Editing a nanobody against a DUF4288 domain-containing protein

The surface covered by this nanobody is a patch of strands and connecting loops on a DUF4288 domain-containing protein from Pseudomonadota, where aromatic side chains lie among acidic and other polar ones. The structures and binding outcomes described here all came from computation, and none was measured.

Target sequence: MALVYVTDIEYQADIKVFAVNERYQADLCFFEVDRDYKANTEAKWFFEDKDYKATVKIYWVEHEYQADLKVFRVTQEHLAGWQKSHRLITRLGKYTY

Starting nanobody: QVQLVESGGGLVQAGGTLKLSCAASGSIDFINRMAWYRQAPGKQRELVASIGIRGNKNYADSVKGRFTISKDNAENTLYLRMNSLKPEDTAVYYCKARGLSDNRLRTYWGQGTQVTVSS

Backbone model:
Amino acid sequence: MALVYVTDIEYQADIKVFAVNERYQADLCFFEVDRDYKANTEAKWFFEDKDYKATVKIYWVEHEYQADLKVFRVTQEHLAGWQKSHRLITRLGKYTY
Amino acid sequence: QVQLVESGGGLVQAGGTLKLSCAASGSIDFINRMAWYRQAPGKQRELVASIGIRGNKNYADSVKGRFTISKDNAENTLYLRMNSLKPEDTAVYYCKARGLSDNRLRTYWGQGTQVTVSS
């Protein structure tokens, strides 16, 4: 379950994230969901605005070299998923297996 | 491109009420957080209130109990209702939005609206 809190303070984040312009550049393609129970994979993100409810805290970085994870937002659920093997697989959520 | 346009500022007597509006227009993929900031002459811009995508609200200590932030998601409009205004609240008030636009992280600021509280 990926309940994502966006912090404005870099040291509070678990993961620094960079938004890429093209799908092929991404480590993970994510699909935004409007309900927490729909965030049933690491690639389906519910943006939580209470940090104590989040499964992961992220900080958006301005440059690719600063990021732990490169992401691309998709508008269709079936396009969401990990695009390649990555060290952060399983780190974005709880109960995602 | 997103544009933020503030309105509702003006001159008001101490103890008075104003309601500020911030209309968001343009192409935006999502807005994670919206906020009101203010800047008085000779001072740094400071956070007044913020509201998250799920409606979680935060306020600066100086305005708690007097100001209320809200948003209308259907109208893409952010509001600030300011009650019990004090001369110390005199400032230019700015709307801020942060989110993705064309899969790029963007921060948007409005042009500002002047609030003047006379004693």
């Amino acid at each position: 379950m990926a309940l994502v809190y966006v912090t404005d303070i870099e040291y509070q984040a678990d993961i620094k994230v960079f938004a890429v312009n093209e799908r092929y550049q991404a480590d993970l393609c994510f699909f935004e969901v409007d309900r927490d129970y729909k965030a049933n994979t690491e690639a389906k993100w519910f943006f939580e605005d209470k940090d104590y409810k989040a499964t992961v805290k992220i900080y958006w970085v301005e440059h690719e070299y600063q990021a732990d994870l490169k992401v691309f937002r998709v508008t269709q659920e079936h396009l969401a998923g990990w695009q390649k093997s990555h060290r952060l697989i399983t780190r974005l959520g709880k109960y995602t297996y | 491109q997103v544009q933020l346009v503030e309105s509702g500022g003006g001159l008001v007597q101490a103890g008075g009420t104003l309601k500020l509006s911030c209309a968001a227009s343009g192409s935006i993929d999502f807005i994670n957080r919206m906020a009101w900031y203010r800047q008085a002459p000779g001072k740094q811009r400071e956070l007044v209130a913020s509201i998250g995508i799920r409606g979680n609200k935060n306020y600066a200590d100086s305005v708690k109990g007097r100001f209320t932030i809200s948003k209308d998601n259907a109208e893409n409009t952010l509001y600030l209702r300011m009650n019990s205004l004090k001369p110390e609240d005199t400032a230019v008030y700015y709307c801020k939005a942060r989110g993705l636009s064309d899969n790029r992280l963007r921060t948007y600021w409005g042009q500002g609206t002047q609030v003047t509280v006379s004693s």

Numbering runs sequentially along each chain and follows no antibody scheme. In the starting model, the binder's CDR1 loop reached target Val6, Asp8, Glu32, Phe47 and Arg73. CDR2 lay along the target stretch from Phe46 to Lys50, and CDR3 met target Asn21, Trp60, Phe72 and Arg73. Each variant was built on the current lead, initially this design, and compared with it.

The first variant had lysine in place of Arg98 and glutamate in place of Leu105, both in CDR3, and its predicted binding was reduced. Arg98 had only grazed target Asp8, Trp60 and Glu62, while Leu105 rested on Trp60. The variant could not be placed reliably, but a carboxylate would be a poor substitute for leucine against an indole ring.

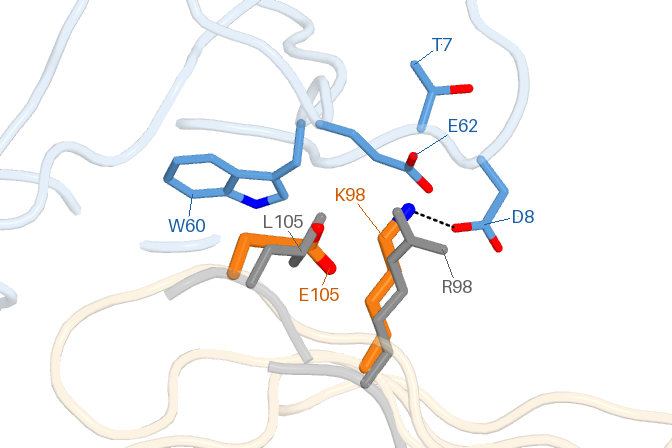
Lysine in place of Arg98 and glutamate in place of Leu105 near target Asp8, Trp60 and Glu62, with old side chains gray, new ones orange and target residues blue. These views use one predicted model apiece and draw its polar contacts as dashes; some don't hold up in repeat predictions, and the text doesn't count them.

In CDR2, serine in place of Gly52 with leucine in place of Ile53 scored far below the lead. Both original residues had brushed target Asp49, and Ile53 also Glu32 and Phe47. Such light contacts do not explain the loss, and the variant's position was uncertain.

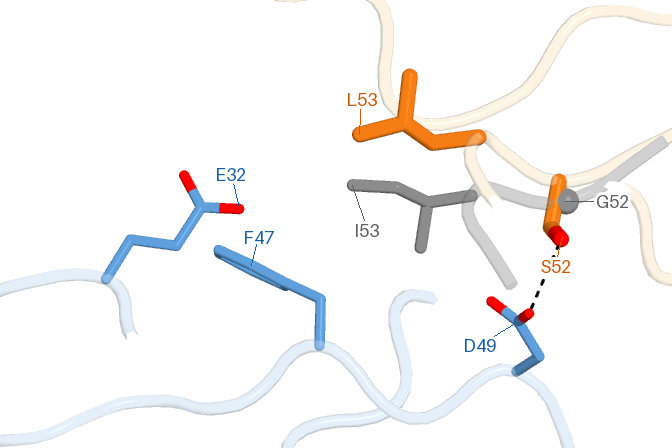
Serine in place of Gly52 and leucine in place of Ile53, with target Glu32, Phe47 and Asp49.

Glutamate in place of Asp29 in CDR1, with serine in place of Arg54 in CDR2, was computed to be strongly unfavorable. Asp29 had made a backbone hydrogen bond to target Arg73. Arg54 had lain against target Phe46 and Asp49, hydrogen bonding to Asp49 and the Phe47 backbone. No dependable binding mode emerged, leaving the two edits unresolved.

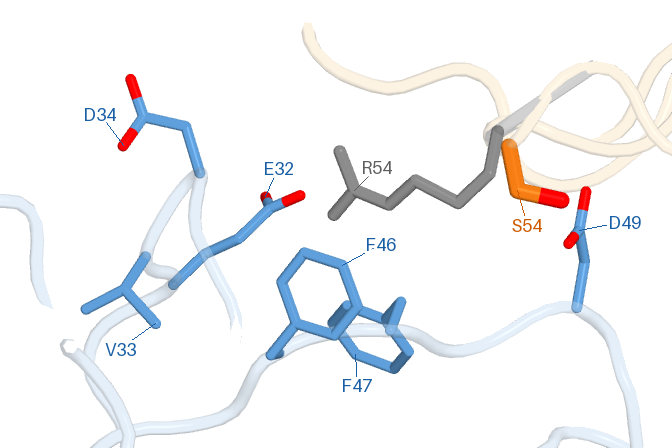
Serine in place of Arg54, laid onto the earlier design's pose near target Phe46, Phe47 and Asp49.

Aspartate in place of Gly55 in CDR2 and isoleucine in place of Arg104 in CDR3 were together expected to hurt. The Gly55 backbone had hydrogen bonded to target Asp49, and Arg104 to target Asn21. The new arrangement was uncertain, though an added acid beside Asp49 might be repelled.

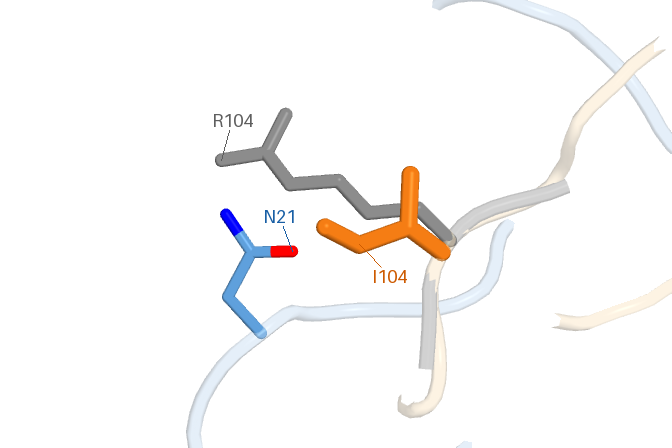
Isoleucine in place of Arg104 beside target Asn21.

With isoleucine in place of Asn32 in CDR1 and asparagine in place of Asp102 in CDR3, predicted binding was improved. Asn32 had touched target Val6, whereas Ile32 lay against Trp60, a natural partner for a hydrocarbon side chain. Asp102 had made no steady contact, and Asn102 just reached target Asn21. Binder Arg33 settled against target Asp8 and Arg54 against Glu48, while the CDR2 backbone lost its hydrogen bonds to Asp49. Better nonpolar contact or the removal of a negative charge could each have contributed. Both edits were carried into the new lead.

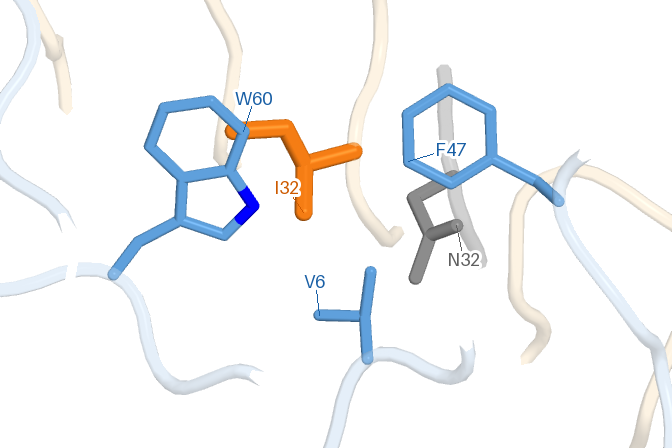
Isoleucine in place of Asn32 among target Val6, Phe47 and Trp60.

Leucine in place of Ile32, combined with lysine in place of Arg104, scored below this lead. Leu32 still met target Trp60 and Lys104 still met target Asn21, so the contacts offered no clear explanation.

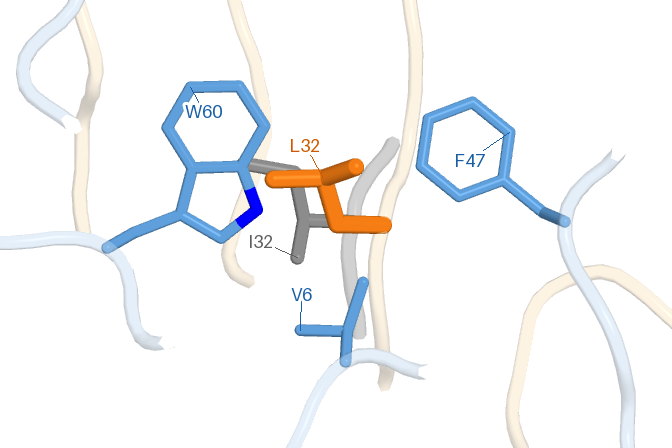
Leucine in place of Ile32, with target Val6, Phe47 and Trp60.

Glutamine in place of Arg33 in CDR1 and alanine in place of Asn56 in CDR2 left predicted binding essentially unchanged. Arg33 had formed a salt bridge with target Asp8 and a hydrogen bond to the Val6 backbone; Gln33 hydrogen bonded to Asp8 instead. Ala56 kept the contact with target Asp49, although binder Arg54 drew away from Glu48 and Asp49. A neutral donor seemed adequate beside Asp8, but the lead stayed as it was.

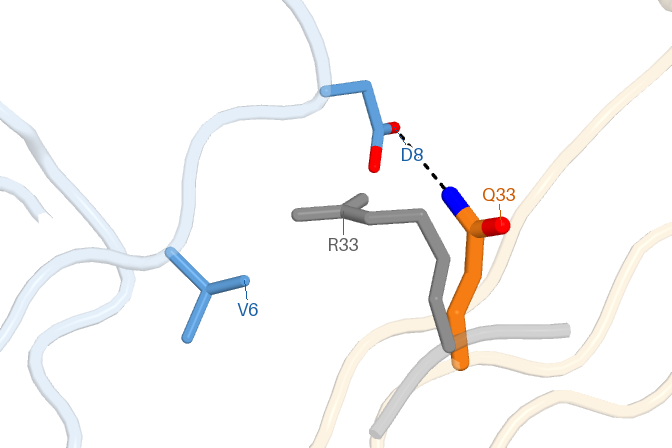
Glutamine in place of Arg33 beside target Val6 and Asp8.

Serine in place of Asn103 and isoleucine in place of Leu105, both in CDR3, were predicted to destabilize the complex severely. Asn103 had rested on target Phe72 and hydrogen bonded to the Arg73 backbone, while Leu105 covered target Trp60 and Glu62. The variant had no reliable placement. Serine may be too short for that bond, and isoleucine's earlier branch may fit the ring less well.

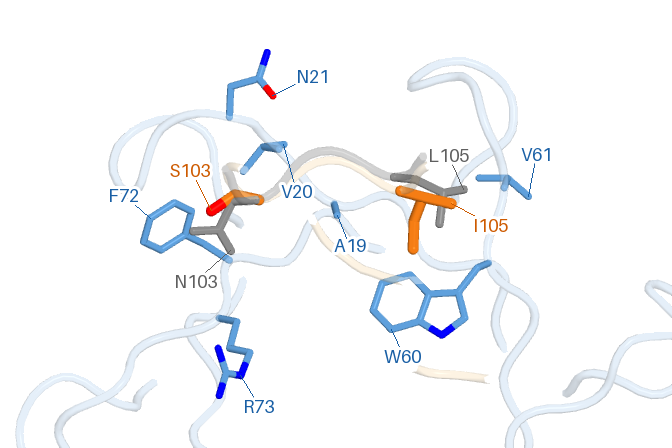
Serine in place of Asn103 and isoleucine in place of Leu105, near target Trp60, Phe72 and Arg73.

Glutamine in place of Arg33, now paired with isoleucine in place of Arg104, scored about level with the lead and was not kept. Gln33 again hydrogen bonded to target Asp8, Ile104 lay against target Asn21 as arginine had, and binder Arg98 lost a salt bridge to target Glu62. This tolerance of Ile104 suggested that Asp55 had been the earlier liability, although the lead had since changed.

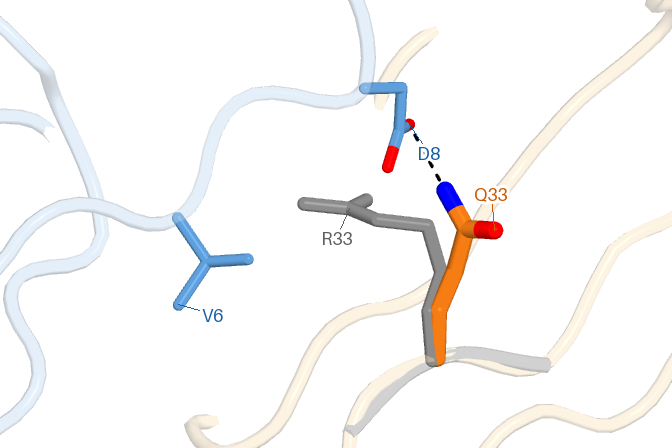
Glutamine in place of Arg33, with target Val6 and Asp8.

Predicted binding was sharply reduced by alanine in place of Leu100 with glutamine in place of Leu105. Both CDR3 leucines had touched target Trp60, with Leu100 also against Arg73 and Leu105 against Glu62. No convincing complex was modelled, perhaps because shrinking one and making the other polar stripped nonpolar cover from the ring.

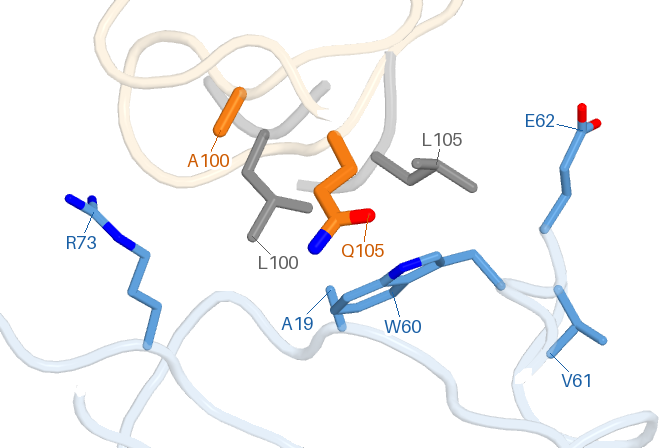
Alanine in place of Leu100 and glutamine in place of Leu105, laid onto the earlier design's pose near target Trp60, Glu62 and Arg73.

Aspartate in place of Asn103 and leucine in place of Arg104 also scored far below the lead, with no settled position. The original pair had contacted target Phe72, Arg73 and Asn21. Aspartate has asparagine's shape but cannot donate a side-chain hydrogen bond, which would matter if the partner was the Arg73 carbonyl.

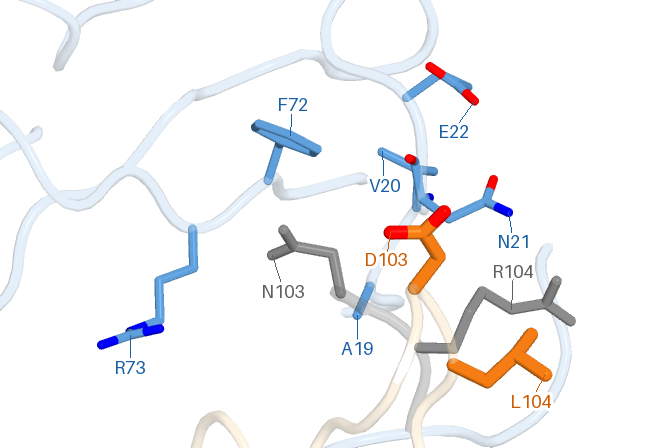
Aspartate in place of Asn103 and leucine in place of Arg104, laid onto the earlier design's pose near target Asn21, Phe72 and Arg73.

Glutamate in place of Asp29 with isoleucine in place of Leu100 was expected to hurt badly. Asp29 now only skimmed target Arg73, while Leu100 lay against Trp60 and Arg73. The variant's placement was doubtful. Branching at position 100 may matter, but Glu29 had also appeared in an earlier large loss.

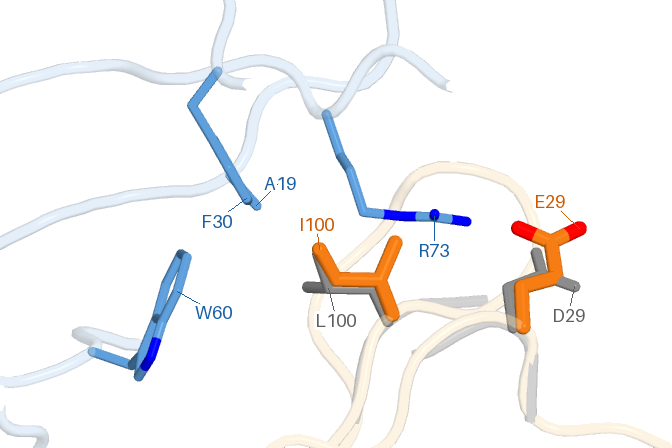
Glutamate in place of Asp29 and isoleucine in place of Leu100, near target Phe30, Trp60 and Arg73.

In CDR1, leucine in place of Ile32 and threonine in place of Arg33 were computed to be unfavorable. Leu32 stayed on target Trp60, but Thr33, probably too short, held neither Val6 nor Asp8. Binder Arg98 lost its salt bridge to target Glu62, and Leu100 left Trp60. Both variants carrying Leu32 had now scored lower, hinting at a preference for isoleucine.

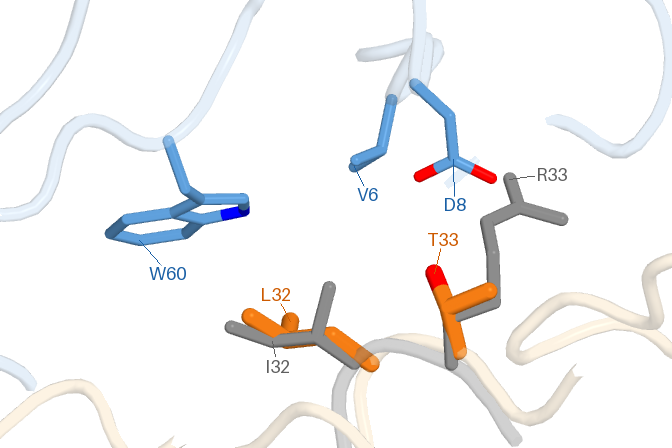
Leucine in place of Ile32 and threonine in place of Arg33, with target Val6, Asp8 and Trp60.

Tyrosine in place of Asn103 and aspartate in place of Arg104 greatly reduced predicted binding and gave no trustworthy arrangement. A bulky ring may not fit where the small amide met target Phe72 and the Arg73 backbone, and the charge beside target Asn21 was reversed as well.

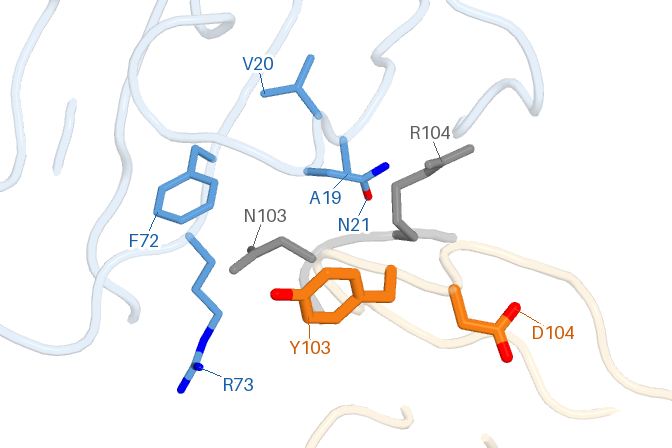
Tyrosine in place of Asn103 and aspartate in place of Arg104, near target Asn21, Phe72 and Arg73.

Isoleucine in place of Arg98 with valine in place of Asn103 was predicted to be strongly destabilizing. Arg98 had hydrogen bonded to the target Trp60 backbone and paired with Glu62, and Asn103 had bonded to the Arg73 backbone. The variant could not be positioned with confidence, and neither hydrocarbon side chain could supply such polar links.

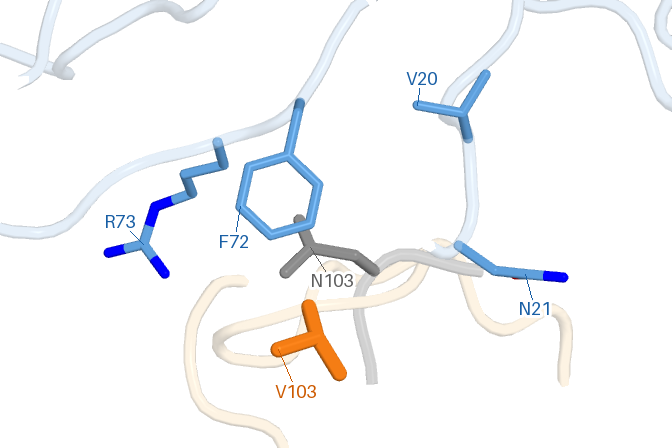
Valine in place of Asn103 beside target Phe72 and Arg73.

Histidine in place of Arg54 and arginine in place of Leu100 scored far lower than the lead. Arg54 had run along target Phe46 through Asp49, bonding to the Phe47 backbone, and Leu100 had touched Trp60 and Arg73. The modelled complex was unreliable, but Arg100 would bring a like charge close to target Arg73.

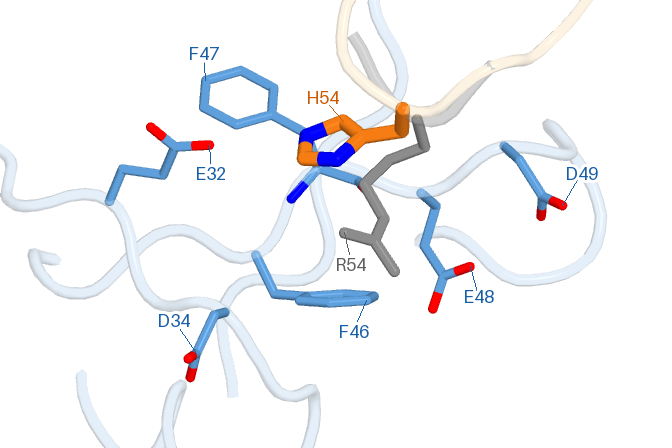
Histidine in place of Arg54, laid onto the earlier design's pose near target Phe46, Phe47, Glu48 and Asp49.

Isoleucine in place of Phe30 in CDR1, with aspartate in place of Arg54, was computed to be highly unfavorable. The binder's Phe30 had lain against target Glu32, Phe47 and Arg73. No clear binding mode remained. Losing that broad ring could be costly, as could putting an acid near target Glu48 and Asp49.

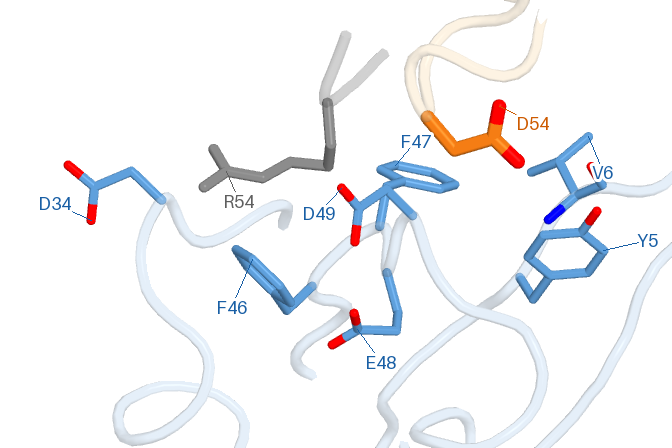
Aspartate in place of Arg54, near target Asp34, Phe47, Glu48 and Asp49.

With glycine in place of both Arg54 and Asn56, predicted binding was greatly improved. Arg54's extensive contacts gave way to a light touch on target Phe47, Glu48 and Asp49, and Gly56 only brushed Asp49. Elsewhere, the binder's Phe30 gained contact with the target's own Phe30 and Trp60, and binder Asn58 hydrogen bonded to target Asp8. Binder Arg98 lost its salt bridge to Glu62, and Leu100 left Trp60. Glycine's small size and backbone freedom may have let the nanobody seat better, in a way serine, histidine and aspartate at position 54 had not, although those came with different partner edits. Both glycines entered the lead.

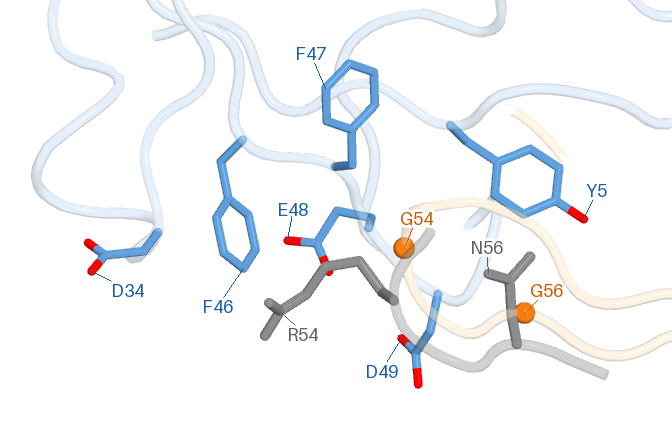
Glycine in place of Arg54 and Asn56, beside target Phe46, Phe47, Glu48 and Asp49.

Leucine in place of Ile53 with asparagine in place of Arg98 scored far below that lead. Ile53 had come to span target Val6 and Phe47, but Leu53 reached only Phe47. Asn98 lost arginine's hydrogen bond to the target Trp60 backbone and made no steady contact. Binder Leu100 regained Trp60, but Phe30 lost it, and the hydrogen bonds from binder Arg33 to Val6 and Asn58 to Asp8 disappeared, suggesting a wider disturbance.

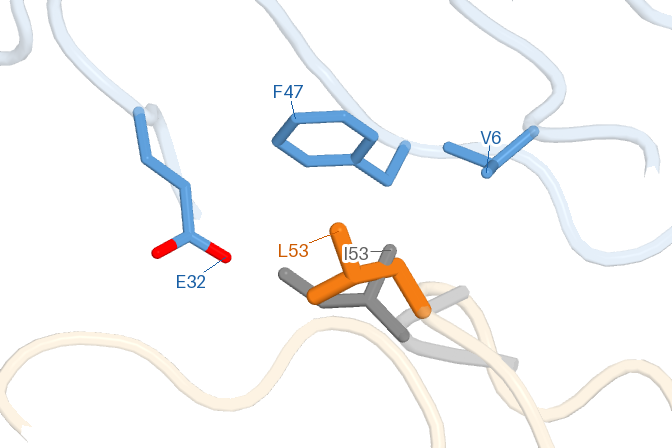
Leucine in place of Ile53 among target Val6, Glu32 and Phe47.

The best design overall therefore carried Ile32, Gly54, Gly56 and Asn102. It scored far above the start, and its interface was predicted with confidence.

Final nanobody: QVQLVESGGGLVQAGGTLKLSCAASGSIDFIIRMAWYRQAPGKQRELVASIGIGGGKNYADSVKGRFTISKDNAENTLYLRMNSLKPEDTAVYYCKARGLSNNRLRTYWGQGTQVTVSS

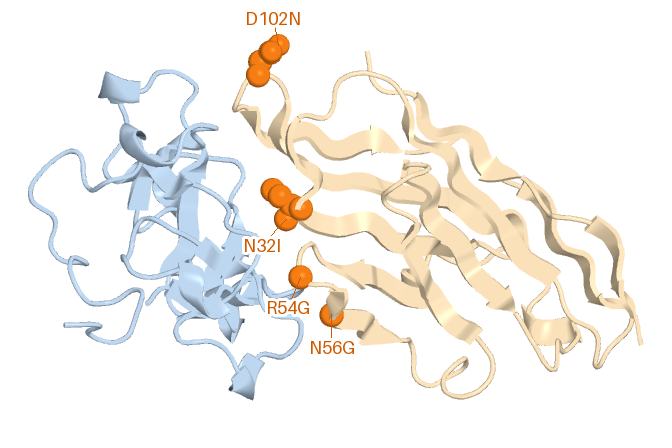
The whole final complex, with the target pale blue, the binder pale orange and side chains that differ from the start as orange spheres.

The predictions favor nonpolar cover for the target's aromatic patch. Binder Phe30 spanned target Phe30, Phe47 and Trp60, Ile32 and Leu105 lay on Trp60, Ile53 met Val6 and Phe47, and Leu100 rested on Arg73. Around this, they favor hydrogen bonds from binder Asn103 to the Arg73 backbone, Arg98 to the Trp60 backbone and Asn58 to Asp8. Position 33 suited a long donor, arginine or glutamine, toward target Asp8, while position 104, beside Asn21, accepted isoleucine as well as arginine. Facing target Phe47 through Asp49, a glycine-rich CDR2 was preferred despite its lighter contact.

The predictions argue against replacing Asn103 or Arg98, shortening position 33, adding acids to CDR2, and altering the nonpolar contact residues, even by exchanging leucine and isoleucine. Because every variant carried two edits, these preferences for individual positions remain inferences.